# Nanobody design against thiol reductase thioredoxin

The target is thiol reductase thioredoxin from Pseudomonadota: MTMPDSVIPERSELDDSQGPTVVEFGTPWCGYCKAAQPLIDEVIGQASGVWHVRVEDGKGKRLGRSYQVRLWPTLIFLKDGQEQARCVRPESRQALETALERILHNDS

The starting nanobody, numbered sequentially rather than by an antibody scheme: EVQLVESGGGLVQPGRSLTLSCAASGFTARNYVVGWYRQAPGKQRELVAAIGRVRTDYADSVKGRFTISRDNAKNSIYLQMNSLRPEDTALYYCAAESYYGELDYWGQGTQVTVSS

Modelled complex:
Amino acid sequence: MTMPDSVIPERSELDDSQGPTVVEFGTPWCGYCKAAQPLIDEVIGQASGVWHVRVEDGKGKRLGRSYQVRLWPTLIFLKDGQEQARCVRPESRQALETALERILHNDS
Amino acid sequence: EVQLVESGGGLVQPGRSLTLSCAASGFTARNYVVGWYRQAPGKQRELVAAIGRVRTDYADSVKGRFTISRDNAKNSIYLQMNSLRPEDTALYYCAAESYYGELDYWGQGTQVTVSS
């Protein structure tokens, strides 16, 4: 049983957003996604003021295609709706921290 | 540990109102999608309402009568049920996604019975 897609933000709502946002694309059955969750939670979960949204991607899912997501998980780091960095299948704390720094420093 | 505890169910007459509450612990509900589901006797469990950060969704049968809301300070989710009908009789569950929309966390349910 899954939550409805209708509660996921549309691309325009992300494009119009203010401040730091991390959009994480993946699926519940993806082994790489499951393996990355502790690291993502540790780094992104410690970042106060960040809108972290997890989005299911796959066949028929337009939001991931609008960001040209090809592999899971992919994290898109937005500042005021503009992509500043992305991480594909992150394997290190440093990779996530570097990307996160790209969206935090101009809003403090 | 994630826990969800529903309350507010009861026996009410048609046309009356109830507010269901879901107290969450072990996680911060602000970044999660949470929903209310219900199951009437002999029927499959069905979505009633869901709330994400910027969007909500409702089953067609409850639109205009039910409102889902969230109080992040109390880490709680509510379902305001107005103009209740006998067909709203069900066991109502609060549920939360674990990730990517999958619902792995469920409360025990609270019974709502609407009858004259």
């Amino acid at each position: 049983m899954t939550m409805p897609d209708s509660v996921i933000p549309e691309r325009s709502e992300l494009d119009d957003s203010q401040g730091p946002t991390v959009v994480e694309f993946g699926t519940p059955w993806c082994g790489y996604c499951k393996a990355a969750q502790p690291l993502i939670d540790e780094v992104i979960g410690q970042a106060s003021g960040v809108w972290h949204v997890r989005v299911e991607d796959g066949k028929g899912k337009r939001l991931g295609r609008s960001y040209q997501v090809r592999l899971w998980p992919t994290l898109i780091f937005l500042k005021d709706g503009q992509e500043q960095a992305r991480c594909v299948r992150p394997e290190s704390r440093q990779a996530l921290e570097t990307a996160l720094e790209r969206i935090l420093h101009n809003d403090s | 540990e994630v826990q969800l505890v529903e309350s507010g169910g009861g026996l009410v007459q048609p046309g009356r109102s109830l507010t269901l509450s879901c107290a969450a612990s072990g996680f911060t509900a602000r970044n999660y999608v949470v929903g209310w589901y219900r199951q009437a006797p002999g029927k499959q469990r069905e979505l009633v309402a869901a709330i994400g950060r910027v969007r909500t969704d409702y089953a067609d049968s409850v639109k205009g009568r039910f409102t889902i809301s969230r109080d992040n300070a109390k880490n709680s989710i509510y379902l305001q049920m107005n103009s209740l009908r006998p067909e709203d009789t069900a066991l109502y569950y609060c549920a939360a996604e674990s990730y990517y929309g999958e619902l792995d966390y469920w409360g025990q349910g609270t019974q709502v019975t609407v009858s004259s």

All structures and effects on binding described here are computed, and none is measured in the laboratory.

## Variant 1

R55T+Y100V+G101Y is predicted to impair binding relative to the starting design, the first parent. It removes the CDR2 arginine that forms salt bridges with target E10 and E13, and the CDR3 tyrosine that hydrogen-bonds to target E24 and Q37. It also adds bulk where the binder's backbone pairs with target M3. No reliable complex emerges.

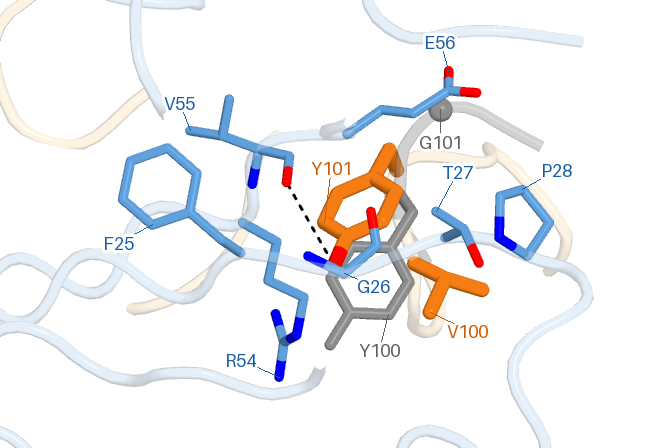
Y100V and G101Y near target F25, P28 and R54, with old side chains gray, new ones orange and target residues blue. These views use one predicted model apiece and draw its polar contacts as dashes; a bond that most other predictions lack is treated as absent in the text.

## Variant 2

Predicted binding also suffers with V54T+R55A+Y99M+Y100S. In the parent, binder Y100 lies against target residues 24–28 and 54–56, a surface serine is too small to cover, and alanine cannot replace the charge of binder R55. The variant cannot be placed with confidence, so these explanations are inferences.

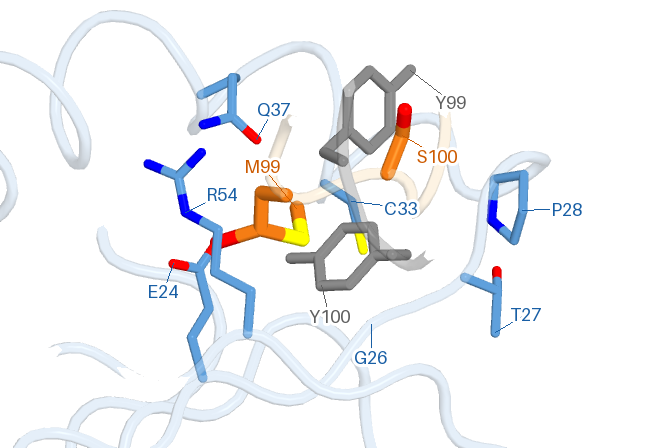
Y100S and Y99M beside target E24, P28 and Q37.

## Variant 3

R55A+D57N+Y100S is expected to impair binding. It repeats two of those truncations and neutralizes the aspartate that hydrogen-bonds to target S6. Asparagine could in principle keep that bond, but the modelled complex is too uncertain to tell.

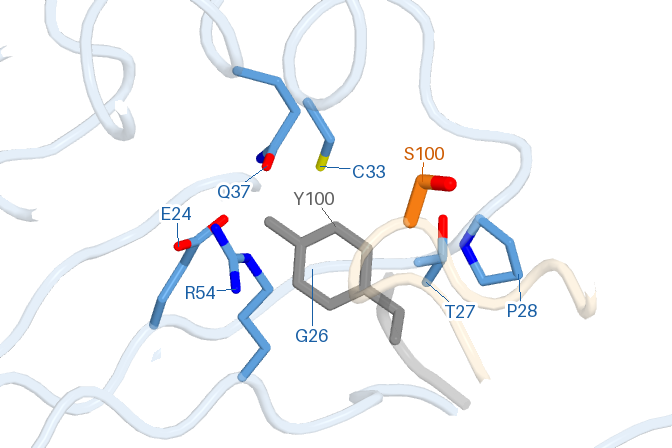
Y100S laid onto the parent's pose, near target E24, C33 and Q37.

## Variant 4

N31E+G35K+G52H+Y99F impairs predicted binding. Binder G35 and G52 only graze target M3 and V7, respectively, and large replacements may crowd the interface or strain the nanobody's fold. There is no dependable pose to confirm either.

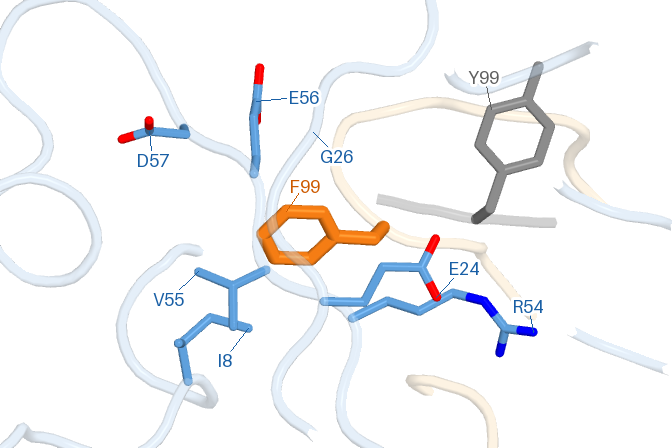
Y99F overlaid on the parent's pose, with target E24, R54 and E56.

## Variant 5

With I51Y+R53M+R55H, binding is predicted to weaken. These CDR2 substitutions replace one arginine resting on target W51 and another paired with target E10 and E13. Histidine, shorter and mostly neutral, probably serves those glutamates poorly, though the binding mode is unresolved.

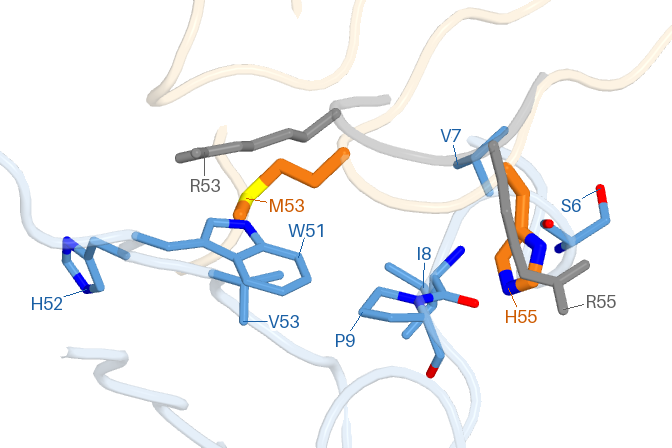
R55H and R53M laid onto the parent's pose, near target V7 and W51.

## Variant 6

Y32H+V54T+E97D is predicted to improve binding and becomes the parent. None of the new residues touches the target steadily, and binder position 54 gives up its contact with target W51. Elsewhere, binder Y37 gains packing against target M3, and binder Y99 against target R54. The benefit may be indirect, as the substituted residues' own contacts do not explain it.

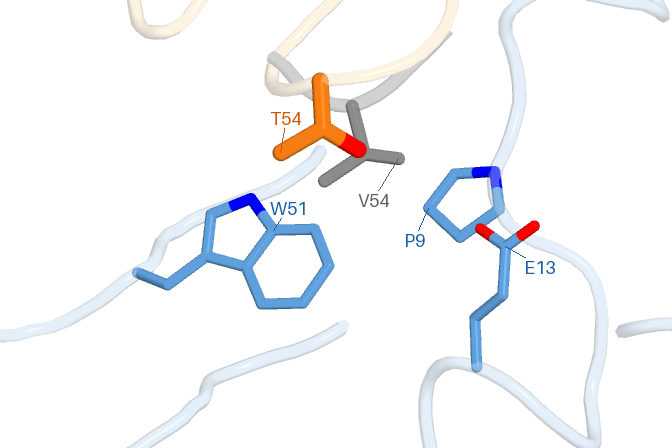
V54T with target P9, E13 and W51.

## Variant 7

V33A+R55N+G101A+L103N is computed to impair binding. The nanobody shifts, its A33 no longer reaches target V7, and its N55 lacks both salt bridges. Binder positions 101 and 103 also lose their backbone pairing with target M3 and M1. New contacts from binder N31 to target residues 50–52 apparently do not compensate.

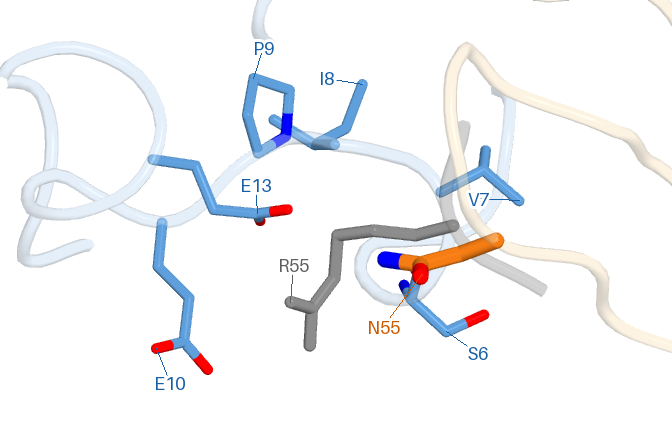
R55N near target S6, V7, E10 and E13.

## Variant 8

A large loss of binding is predicted for I51P+R55Q+Y99F+Y100E, which yields no credible pose. Glutamine removes the charge facing target E10 and E13, while glutamate would bring a negative charge toward target E24. Proline may also distort the start of CDR2.

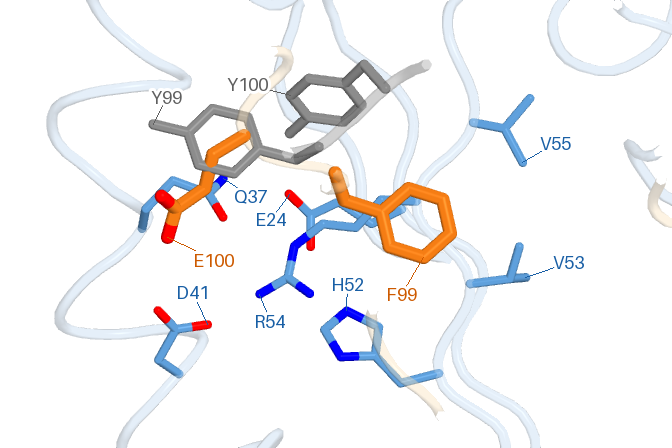
Y100E and Y99F superimposed on the parent's pose, with target E24, Q37 and R54.

## Variant 9

D57S+G101R is predicted to impair binding. Serine keeps the hydrogen bond to target S6, and arginine retains the backbone pairing with target M3 while adding salt bridges to target D5 and E56. However, it sits near the positive target K61, and binder Y99 loses contact with target R54. These costs may outweigh the added bridges.

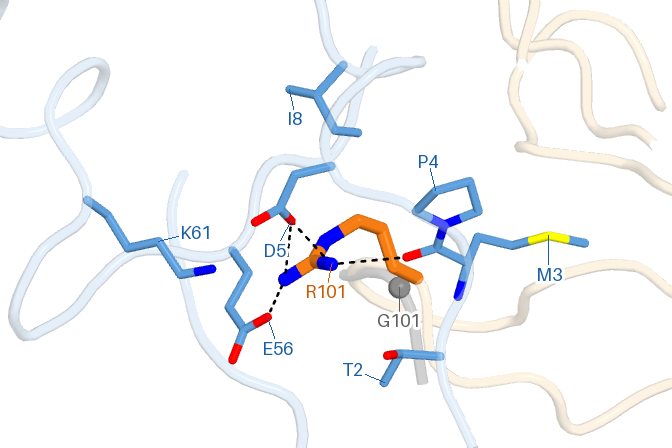
G101R among target M3, D5, E56 and K61.

## Variant 10

N31H+Y100T sharply impairs predicted binding and leaves the placement uncertain. In the parent, N31 only brushes target H52, whereas the binder's Y100 packs broadly and hydrogen-bonds to target E24 and Q37. Losing the ring is a plausible cause in this parent, but it is not isolated.

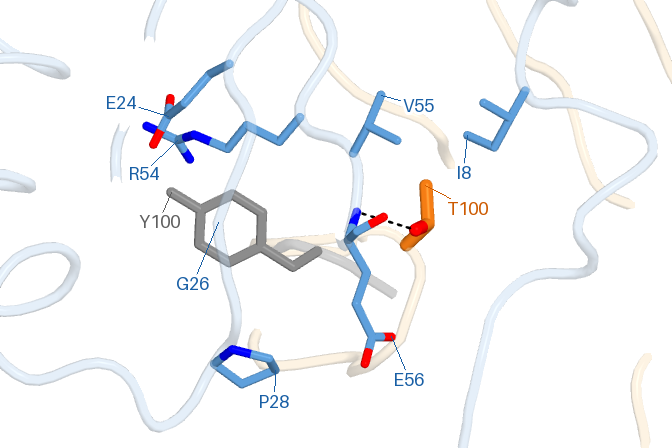
Y100T near target E24, P28 and R54.

## Variant 11

Binding is expected to fall steeply with V34E+A50V+A95Y+Y99M. Valine enlarges a small side chain lying against target P4, and methionine replaces a ring resting on target Q37 and R54. Binder position 34 normally faces the nanobody core, where a charge could be disruptive. No trustworthy pose distinguishes these possibilities.

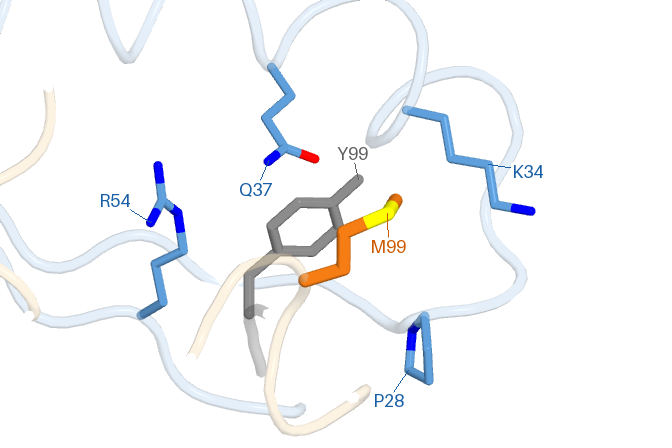
Y99M with target P28, Q37 and R54.

## Variant 12

S98Q+Y99L+E102Y improves predicted binding and is carried forward. Binder Q98 makes no steady contact, and leucine preserves the packing on target Q37 and R54. Where glutamate met only target P28, tyrosine also reaches target T2, W29 and E56, hydrogen-bonding to the last. A neutral aromatic ring probably suits this partly acidic, partly hydrophobic patch better, although it is not tested alone.

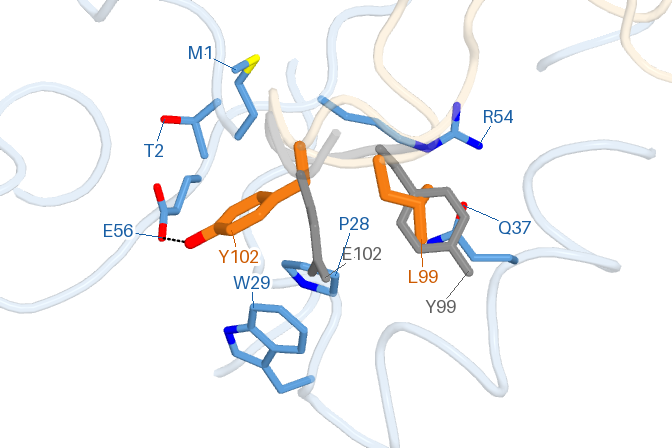
E102Y and Y99L with target P28, W29, Q37 and E56.

## Variant 13

R55G+D57S+Y100T is predicted to impair binding severely. It strips away both the salt bridges to target E10 and E13 and the ring against target residues 24–28. Weakening CDR2 and CDR3 together may be why no convincing complex forms.

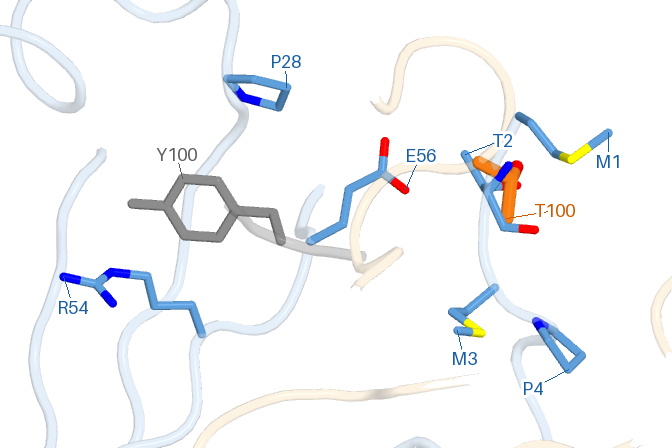
Y100T laid onto the parent's pose, near target P28, R54 and E56.

## Variant 14

R30F+G52V+G101T greatly weakens computed binding. Phenylalanine cannot reproduce arginine's hydrogen bond to the backbone of target V50. Branched residues also replace glycines beside target V7 and M3, possibly where space or backbone flexibility is needed, but the geometry is unresolved.

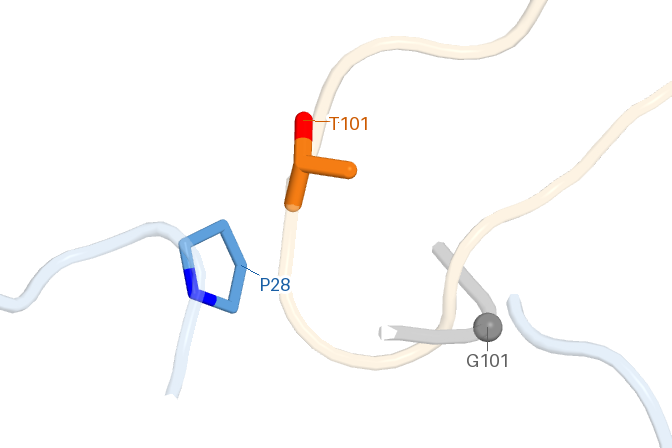
G101T overlaid on the parent's pose, with target P28.

## Variant 15

For A50K+T56R+Y102F, the prediction is much poorer binding. Lysine puts a long, charged chain where alanine fits against target P4, and phenylalanine lacks the hydroxyl available to bond with target E56. Either could contribute, and no reliable pose settles it.

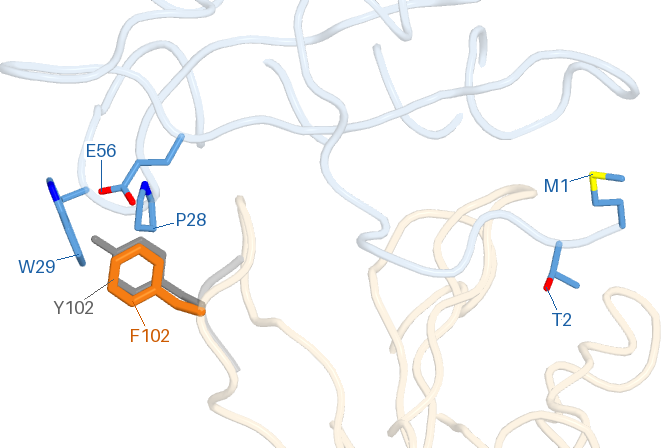
Y102F beside target P28, W29 and E56.

## Variant 16

R30Y+D57S+Y100T+L103Y is predicted to improve binding, giving a new parent. The nanobody repositions, leaving its T100 in only glancing contact and its Y30 without a steady partner. Binder Y103 rests on target T2 but loses the backbone bond to target M1, while serine still bonds to target S6.

Meanwhile, binder N31 gains hydrogen bonds to the backbone of target S48 and V50. This different footing may explain why Y100T is tolerated here, unlike in variants 10 and 13, which also replace binder N31 and R55, respectively.

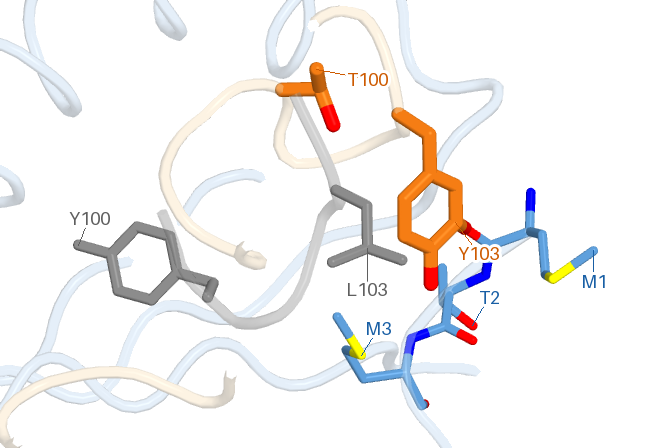
Y100T and L103Y near target M1, T2 and M3, with the old binder laid onto the new pose.

## Variant 17

Predicted binding improves with A96S+Q98R, and both substitutions are kept. Serine, like alanine before it, scarcely meets target M3. Arginine retains glutamine's packing on target G45 and hydrogen-bonds to the backbone of target D41 and G45. This hold on the helix may outweigh the loss of that position's backbone bond to target R54 and of binder H32's contacts with target G45.

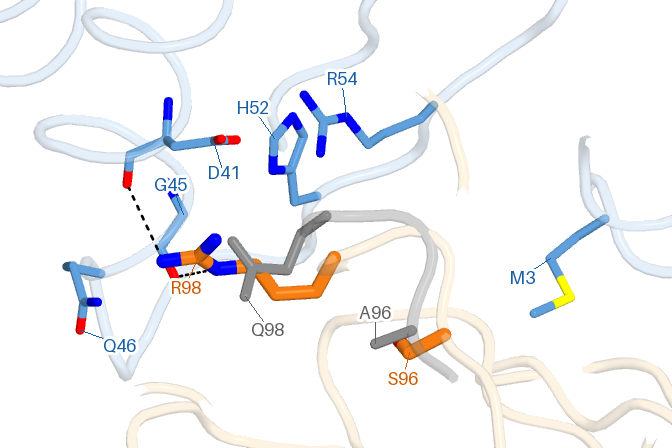
Q98R and A96S with target M3, D41 and G45.

## Variant 18

H32Y+V33W+R55V is expected to impair binding heavily. Tyrosine adds a hydrogen bond to target H52, and tryptophan adds one to the backbone of target V7. Valine, however, forfeits the salt bridges to target E10 and E13, and binder N31 and Y37 also lose contacts. These losses appear to dominate.

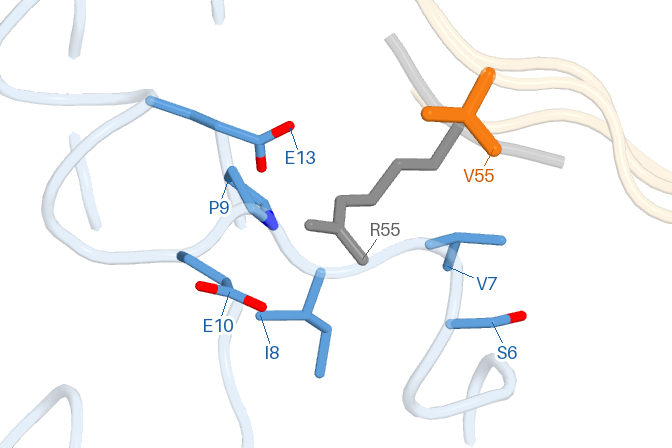
R55V near target S6, E10 and E13.

## The resulting design

Variant 17 is the best overall, with a confidently modelled interface and far better predicted binding than the start: EVQLVESGGGLVQPGRSLTLSCAASGFTAYNHVVGWYRQAPGKQRELVAAIGRTRTSYADSVKGRFTISRDNAKNSIYLQMNSLRPEDTALYYCASDRLTGYYDYWGQGTQVTVSS

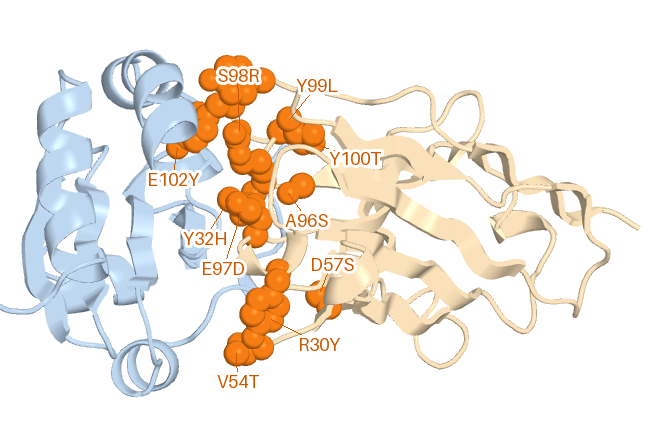
The final complex, with the target pale blue, the binder pale orange and side chains that differ from the start as orange spheres.

## What this target wants

The predictions favor hydrophobic cover for the target's N-terminal M1, M3, P4 and V7, supplied largely by binder V33, Y37, L47, A50 and W106. They also favor arginine at binder position 55, facing target E10 and E13. Every variant replacing it fares worse, though none changes it alone. Nearby, the small hydroxyl side chains of binder T54 and S57 bond to target E13 and S6.

Hydrogen-bond donors suit the target's exposed backbone, with binder N31 reaching target S48 and V50, and binder R98 reaching target D41 and G45. Binder Y102 supplies aromatic packing around target P28. Tyrosine at binder position 100 appears important in the original pose but dispensable in the final one.

The predictions argue against losing the positive charge at binder position 55 or enlarging binder A50, G52 or G101, although all this evidence comes from combined substitutions. They also discourage adding polar contacts at the expense of established ones or beside a like charge.